# Side-chain changes in a minibinder against a bacterial SIS domain protein

The surface this binder covers on its target, a bacterial SIS domain-containing protein, is mostly helical. A loop leucine and a nearby tyrosine and valine form a hydrophobic patch, with aspartate, glutamate and lysine side chains around it.

The target sequence is: MSLDYVNQYLSETEKIIQDIDRNSIARAIDLLSDLKRDQGRLFILGIGGSAGNASHAVNDFRKICNIEAYAPTDNVSELTAWTNDDSFDVIFKNWLSTSKLSAKDALLVFSVGGGSLKASYNLVLAMEAAKEVGARIVSIVSRDGGAAKKLSDVCILVPVVAQERITPHAEGWQAILWHLIVGGIRD

The starting minibinder, 89 residues long, is: GSADVNSPENALLRKRAKNLLLTLVRRIAKEASKPDPNEAKIAELVEDIREMVEVLRDVSTPEEAEAFVAEVKGKLAKYPSESIREFLQ

Predicted starting complex, target first:
Amino acid sequence: MSLDYVNQYLSETEKIIQDIDRNSIARAIDLLSDLKRDQGRLFILGIGGSAGNASHAVNDFRKICNIEAYAPTDNVSELTAWTNDDSFDVIFKNWLSTSKLSAKDALLVFSVGGGSLKASYNLVLAMEAAKEVGARIVSIVSRDGGAAKKLSDVCILVPVVAQERITPHAEGWQAILWHLIVGGIRD
Amino acid sequence: GSADVNSPENALLRKRAKNLLLTLVRRIAKEASKPDPNEAKIAELVEDIREMVEVLRDVSTPEEAEAFVAEVKGKLAKYPSESIREFLQ
């Protein structure tokens, strides 16, 4: 029955609310508040559904928080040209390099698995580039957090509560959390 | 496994692992070249290199893996860090 599915899904959401590390969320707010006070730029990265979330989050960080934010995937010409002329691996790293990523900037990484040699390697390269120049990293990820768990200054881990629904919960919580974070950022 | 070294998947992983190793070398070089290097950060990066070397060994022939490991060690040899020296041994 559809009602049983609705109840199950929403019960999973309640368990995520109970289990998520609220301190990591507070630390993300503090880090991005510091970024705003430092007048740093925010680069929001994601693939697939997380790219859609990145695009929407850019609007909210710019409009509500007055933070200079960008998502590399918003320019389909750059995305396709780097993929076609080099590889999908470099779409973020090369964009950030041309954008002169520096220590005053931060990444906000949206991902389900957090990046690895086997999946979303483009995020690994982007986060490594950020570490190399001293840019800050906040991530919202699931599973074991992958490379993002290790490389981020703040990693918000969305708990896995249903193996068959990891992606919808992770991507849904990216949206819940960026809205929460935007509302909490302080001058 | 090592039985799969010629597969397209392992070739891709091998390329990616080598690229990440060189990235980690650059991060170590940048830290080690500072007037006051942070040895704890260097130690963490060296541990990352050790882990990635194991990945490279899993997806490469022994000859290819050890040739690249020697290249990585050569790039690190000039930096006076205890963590680096232990890795070079």

All structures and outcomes here are computed predictions, and none has been checked at the bench.

The binder's first helix lies along this surface. Its L13, R16 and L20 cover the region around target L117, Y121 and V124, while T23, R26, R27 and K30 face target E128 and E132. From the second helix, M52 and V55 meet target L117, and D48 pairs with target K150. Each trial alters the baseline, meaning the best binder so far, and is judged against it.

## Trial 1: N19E

Binder N19, in the first helix, only grazes target Y121 and L125. Changing it to glutamate gives a large predicted loss, and the baseline stays. The variant cannot be placed reliably on the target, so there are no new contacts to read. The added charge may be unwelcome in this particular sequence, but the old contacts do not explain so large an effect.

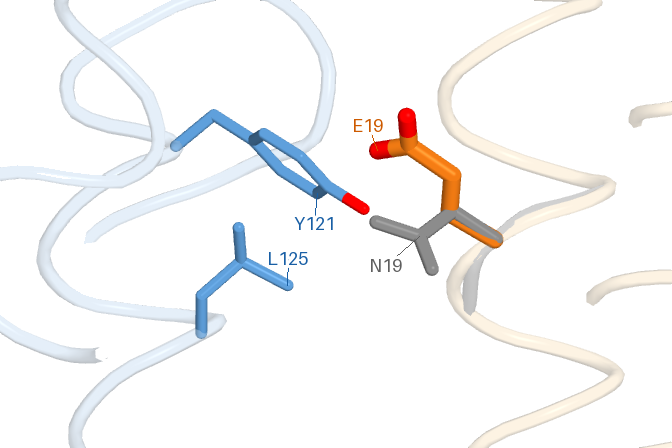
N19E laid onto the earlier pose, with the old side chain in gray, the new one in orange, and target Y121 and L125 in blue. Dashes in these pictures mark polar contacts in a single prediction; a bond that most other predictions lack is treated as absent in the text.

## Trial 2: L13N and R16F

Early in the first helix, L13 rests against target L117 and K118. Binder R16 forms a salt bridge with target D89, lies against L117 and Y121, and hydrogen bonds to the L117 backbone, while its own backbone bonds to Y121. With asparagine and phenylalanine in their places, the design is predicted to bind far worse and is dropped. No dependable binding mode emerges. Lost hydrophobic cover at 13 or lost polar bonds at 16 could be responsible.

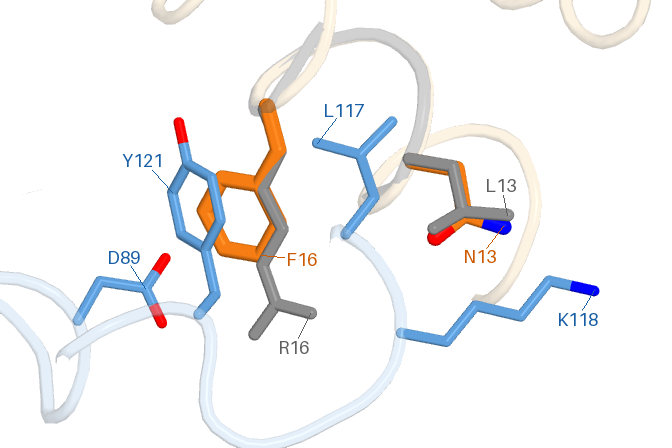
R16F and L13N superimposed on the earlier pose, beside target D89, L117, K118 and Y121.

## Trial 3: L24Q and K41E

Binder L24, in the first helix, brushes target E128, and K41, in the second, has no lasting contact with the target. Glutamine at 24 with glutamate at 41 brings a predicted gain, and both enter the baseline. Q24 still only brushes E128, and E41 stays off the interface, so the contacts offer no explanation.

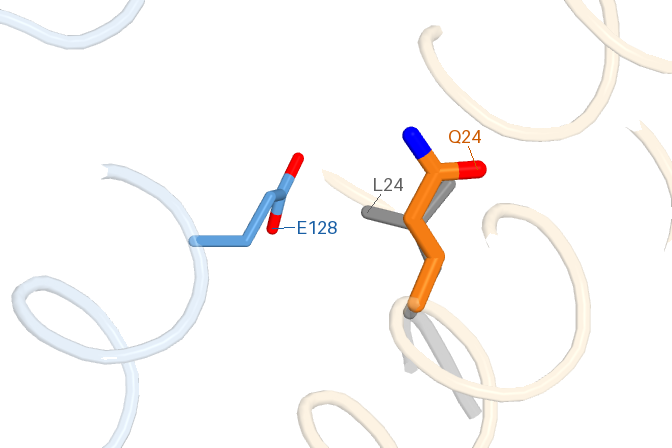
L24Q next to target E128.

## Trial 4: N19E

The glutamate change returns, now alongside Q24 and E41, with N19 still in marginal contact with target Y121 and L125. This time it is superior by the score and is kept. E19 hydrogen bonds to Y121 and lies against L125, despite the nearby negative charge of target D89. Those contacts plausibly supply the gain, but the contrast with trial 1 shows that the same change can fare very differently as the rest of the binder changes.

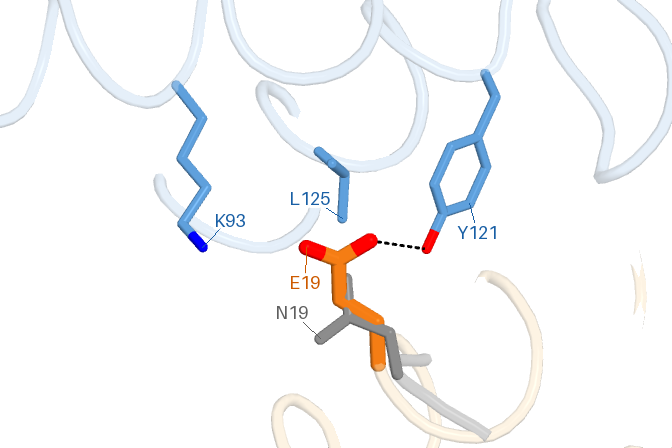
N19E among target K93, Y121 and L125.

## Trial 5: R27D

Farther along the first helix, R27 makes a salt bridge with target E128 and stretches along K131 and E132, close to the lysine's positive charge. Aspartate here is far inferior by the score, so arginine stays. D27 loses the packing and puts a negative charge near E128, probably turning attraction into repulsion. The like-charge approaches of binder E19 to target D89 and binder R26 to target K93 also vanish, without rescuing the design.

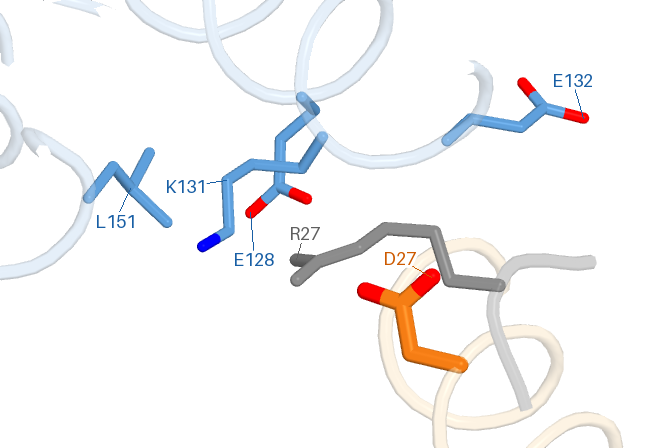
R27D with target E128, K131, E132 and L151.

## Trial 6: D48I

In the second helix, D48 sits against target K150 and forms a salt bridge with it. A large predicted loss follows the change to isoleucine, which is discarded. I48 makes no stable contact, although binder Q24 gains a hydrogen bond to target E128. The cost may come from placing a branched hydrophobic group at a polar site, and need not reflect the missing salt bridge alone.

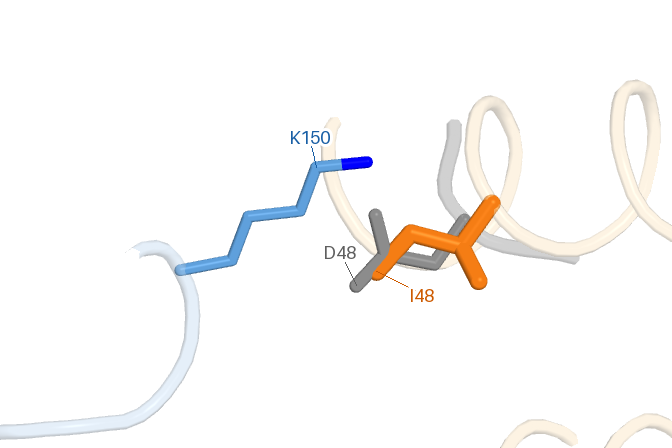
D48I beside target K150.

## Trial 7: R16G and R27Y

Glycine replaces the arginine that engages target D89, L117 and Y121, and tyrosine replaces the one paired with target E128. Predicted binding is far worse, leaving the baseline as it is. The binder finds no convincing position on the target. Neither replacement can form a salt bridge, and glycine may also loosen the helix, but their shares cannot be separated.

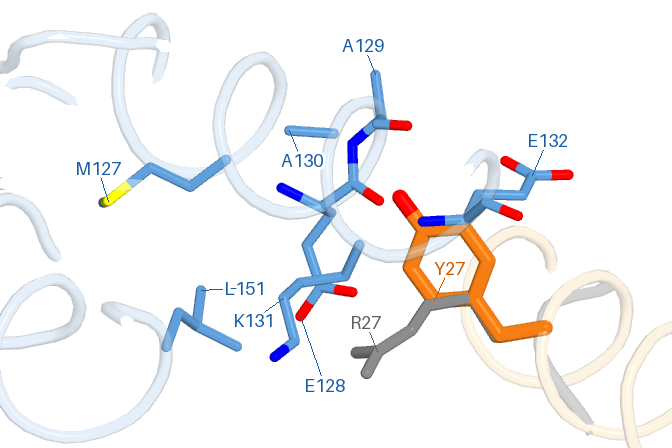
R27Y overlaid on the earlier pose, near target residues including E128, K131, E132 and L151.

## Trial 8: R27E and K30E

This trial reverses the charges of R27, the partner of target E128, and K30, which hydrogen bonds to the backbone of target E132. The result is a large predicted loss, and neither change is kept. E27 sits near the like charge of E128, E30 hardly reaches E132, and binder R26 is no longer close to target K93. This glutamate-bearing stretch of the target seems to repel acidic partners.

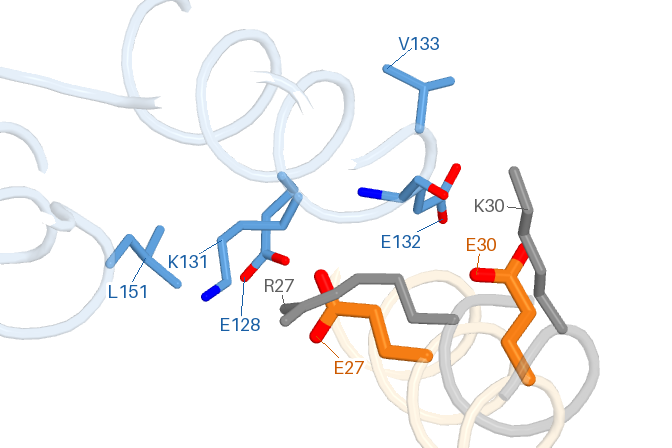
R27E and K30E facing target E128, K131, E132, V133 and L151.

## Trial 9: V25A, D48S, M52T and P80G

In the second helix, D48 pairs with target K150 and M52 leans on target L117. Binder V25, in the first helix, and P80, in a loop, have no persistent target contacts. Together the four changes are predicted to bind better, and all are carried forward.

S48 gives up K150, T52 only skims L117, and A25 and G80 remain off the interface. Binder L20, however, now reaches L117, which may compensate. No single change can take the credit, but the salt bridge from position 48 is evidently dispensable in this combination.

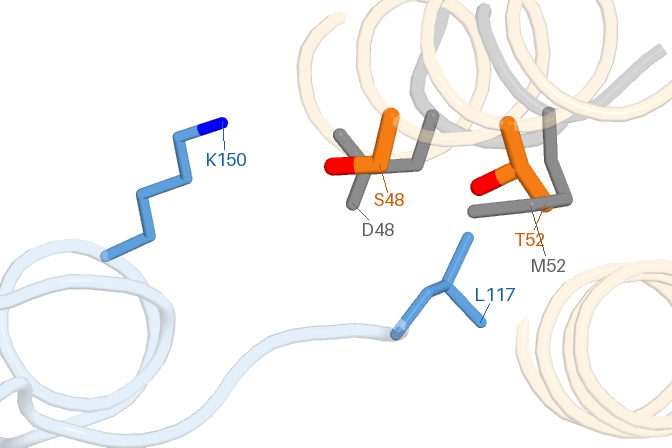
M52T and D48S with target L117 and K150.

## Trial 10: E44S

Binder E44, in the second helix, makes glancing contact with target K150. Serine leaves the prediction essentially unchanged, so the baseline keeps glutamate. S44 has no regular partner on the target, suggesting that the original contact contributes little.

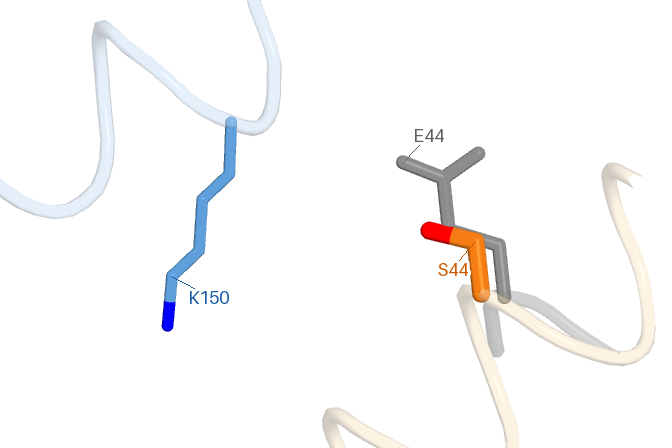
E44S and target K150.

## Trial 11: A17F and K30H

Binder A17, in the first helix, just reaches target L117, while K30 bonds to the backbone of target E132. The variant with phenylalanine and histidine is far inferior by the score and is set aside. Its placement is too uncertain to assign contacts. A ring at 17 might crowd the target loop, or histidine might fall short of the backbone that lysine reaches.

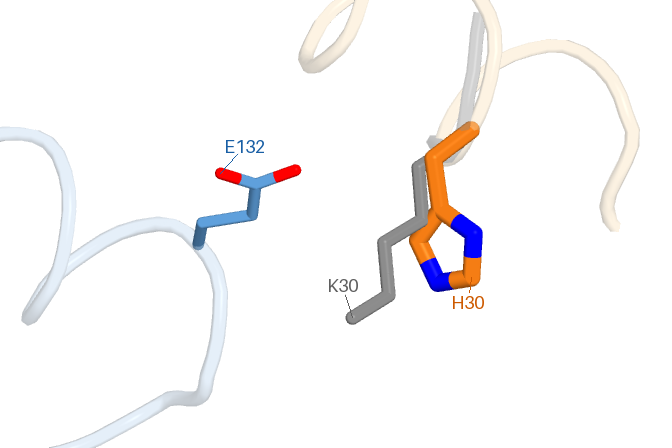
K30H mapped onto the earlier pose beside target E132.

## Trial 12: L13E and E19R

Glutamate replaces the leucine lying against target L117 and K118, and arginine replaces the glutamate that bonds to target Y121 and contacts L125. The pair produces a large predicted loss and is not retained. No trustworthy complex results. A charge beside L117 is a plausible penalty, as is disturbing the bond to Y121.

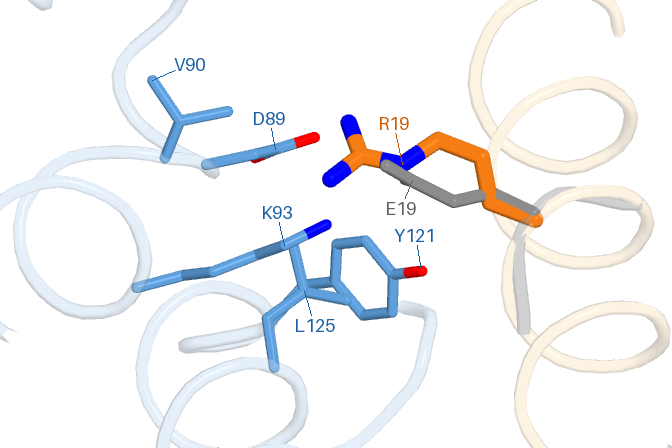
E19R laid onto the earlier pose among target D89, V90, K93, Y121 and L125.

## Trial 13: E19D and R27Q

These changes shorten E19, which contacts target Y121 and L125, and neutralize R27, which pairs with target E128. The design is predicted to bind far worse, and the baseline holds. D19 scarcely reaches Y121. Q27 hydrogen bonds to the side chain and backbone of E128 but loses the salt bridge and the packing against target K131 and E132. Reach at 19, charge at 27, or both probably matter.

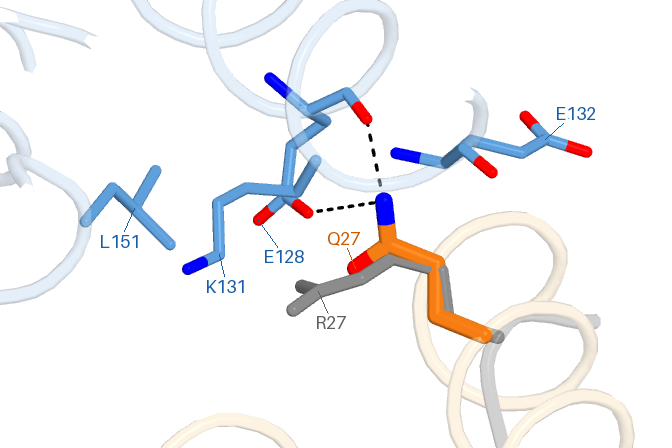
R27Q with target E128, K131, E132 and L151.

## Trial 14: R16I and R27H

Binder R16 and R27, which form salt bridges with target D89 and E128 respectively, become isoleucine and histidine. By the score this is far inferior, so both arginines remain. The variant has no well-defined docking position. As in trial 7, the likely problem is the removal of long, positive side chains from both ends of the interface.

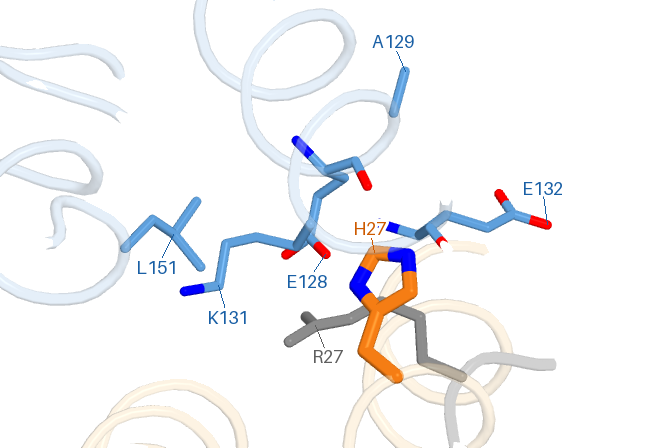
R27H near target E128, A129, K131, E132 and L151.

## Trial 15: R26K and R27L

Binder R26 lies against target E132 and forms a salt bridge with it, next to the bridge between R27 and target E128. Lysine at 26 with leucine at 27 gives a predicted loss and is rejected. K26 only grazes E132, while L27 rests on target E128, K131 and E132, and binder L20 gains contact with target Y121. The packing may cushion the loss of the salt bridges without making up for it.

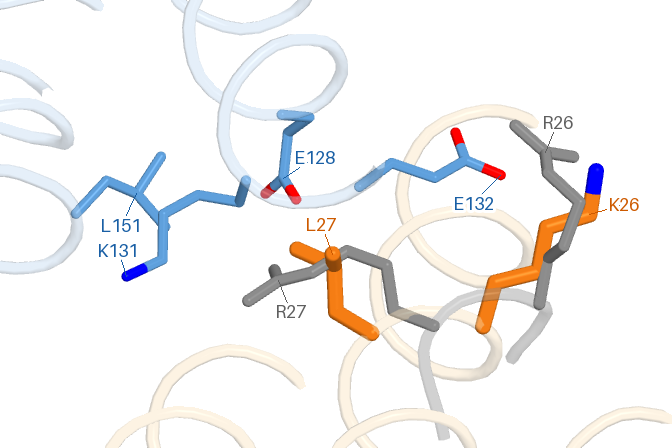
R27L and R26K opposite target E128, K131, E132 and L151.

## Trial 16: L45I and S81G

Neither L45, in the binder's second helix, nor S81, in a loop, is in sustained contact with the target. With isoleucine and glycine, the design is superior by the score and becomes the baseline. The new residues do not engage the target either, so direct contacts cannot account for the gain. An effect on the binder's own fold is possible.

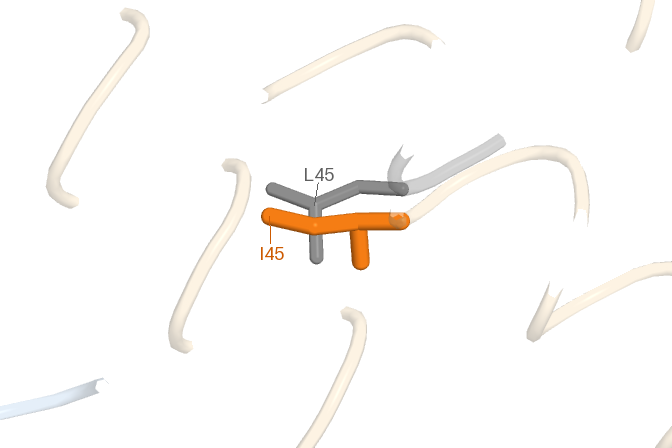
L45I, with no target residue near enough to be drawn.

## Trial 17: L20M and R27W

Binder L20 nestles among target L117, Y121, V124 and E128, while R27 lies along target E128, K131 and E132 and pairs with E128. Methionine and tryptophan in their places are predicted to bind worse and are not adopted.

M20 retains only L117. W27 keeps the arginine's packing, adds target L151 and hydrogen bonds to E132, but has no salt bridge. Binder E19 also loses its packing against target L125, and at E132 the R26 packing and K30 hydrogen bond disappear. The ring's new contacts apparently do not offset these scattered losses.

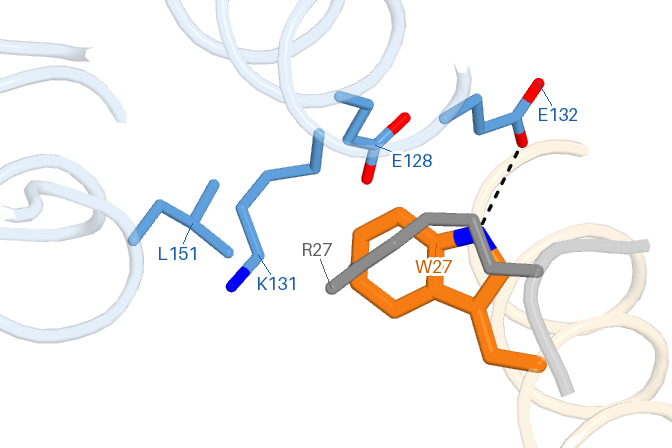
R27W against target E128, K131, E132 and L151.

## The resulting design

The best design is the one from trial 16, which carries N19E, L24Q, V25A, K41E, L45I, D48S, M52T, P80G and S81G. It is predicted to bind far better than the start, and its interface is modelled with confidence.

Its sequence is: GSADVNSPENALLRKRAKELLLTQARRIAKEASKPDPNEAEIAEIVESIRETVEVLRDVSTPEEAEAFVAEVKGKLAKYGGESIREFLQ

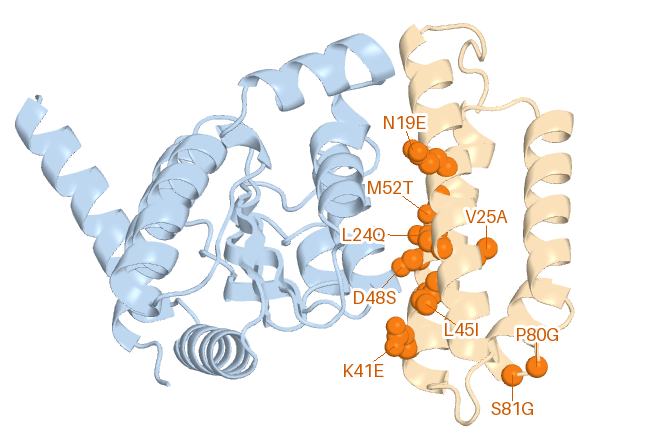
The whole final complex, with the target in pale blue, the binder in pale orange, and side chains that differ from the start as orange spheres.

## What this target wants from a binder

The predictions favor a helix that covers the hydrophobic patch and offers long, positive side chains to the acids on either side. Binder L13, L20 and V55 gather around target L117, with L20 also reaching Y121 and V124. Binder R16 pairs with target D89, R27 with E128 and R26 with E132, while T23 rests on E128 and K30 bonds to the E132 backbone. The case for arginine is clearest at 27, where every variant loses, although only aspartate is tried alone. Positions 13, 16, 20, 26 and 30 change only in combinations, so their individual weights are less certain.

At binder position 19, glutamate is favored for its apparent reach to target Y121 and L125, but it gains only once Q24 and E41 are present. The second helix looks more adaptable: small polar residues at 48 and 52 are accepted as part of a combined change, and binder E51 pairs with target K150 in the final complex.

The predictions disfavor acids facing target E128 and E132, isoleucine at binder position 48, and combinations that replace the interface leucines or arginines or put rings at 17 and 30. They also reward some changes with little or no target contact, so the rest of the binder deserves attention too.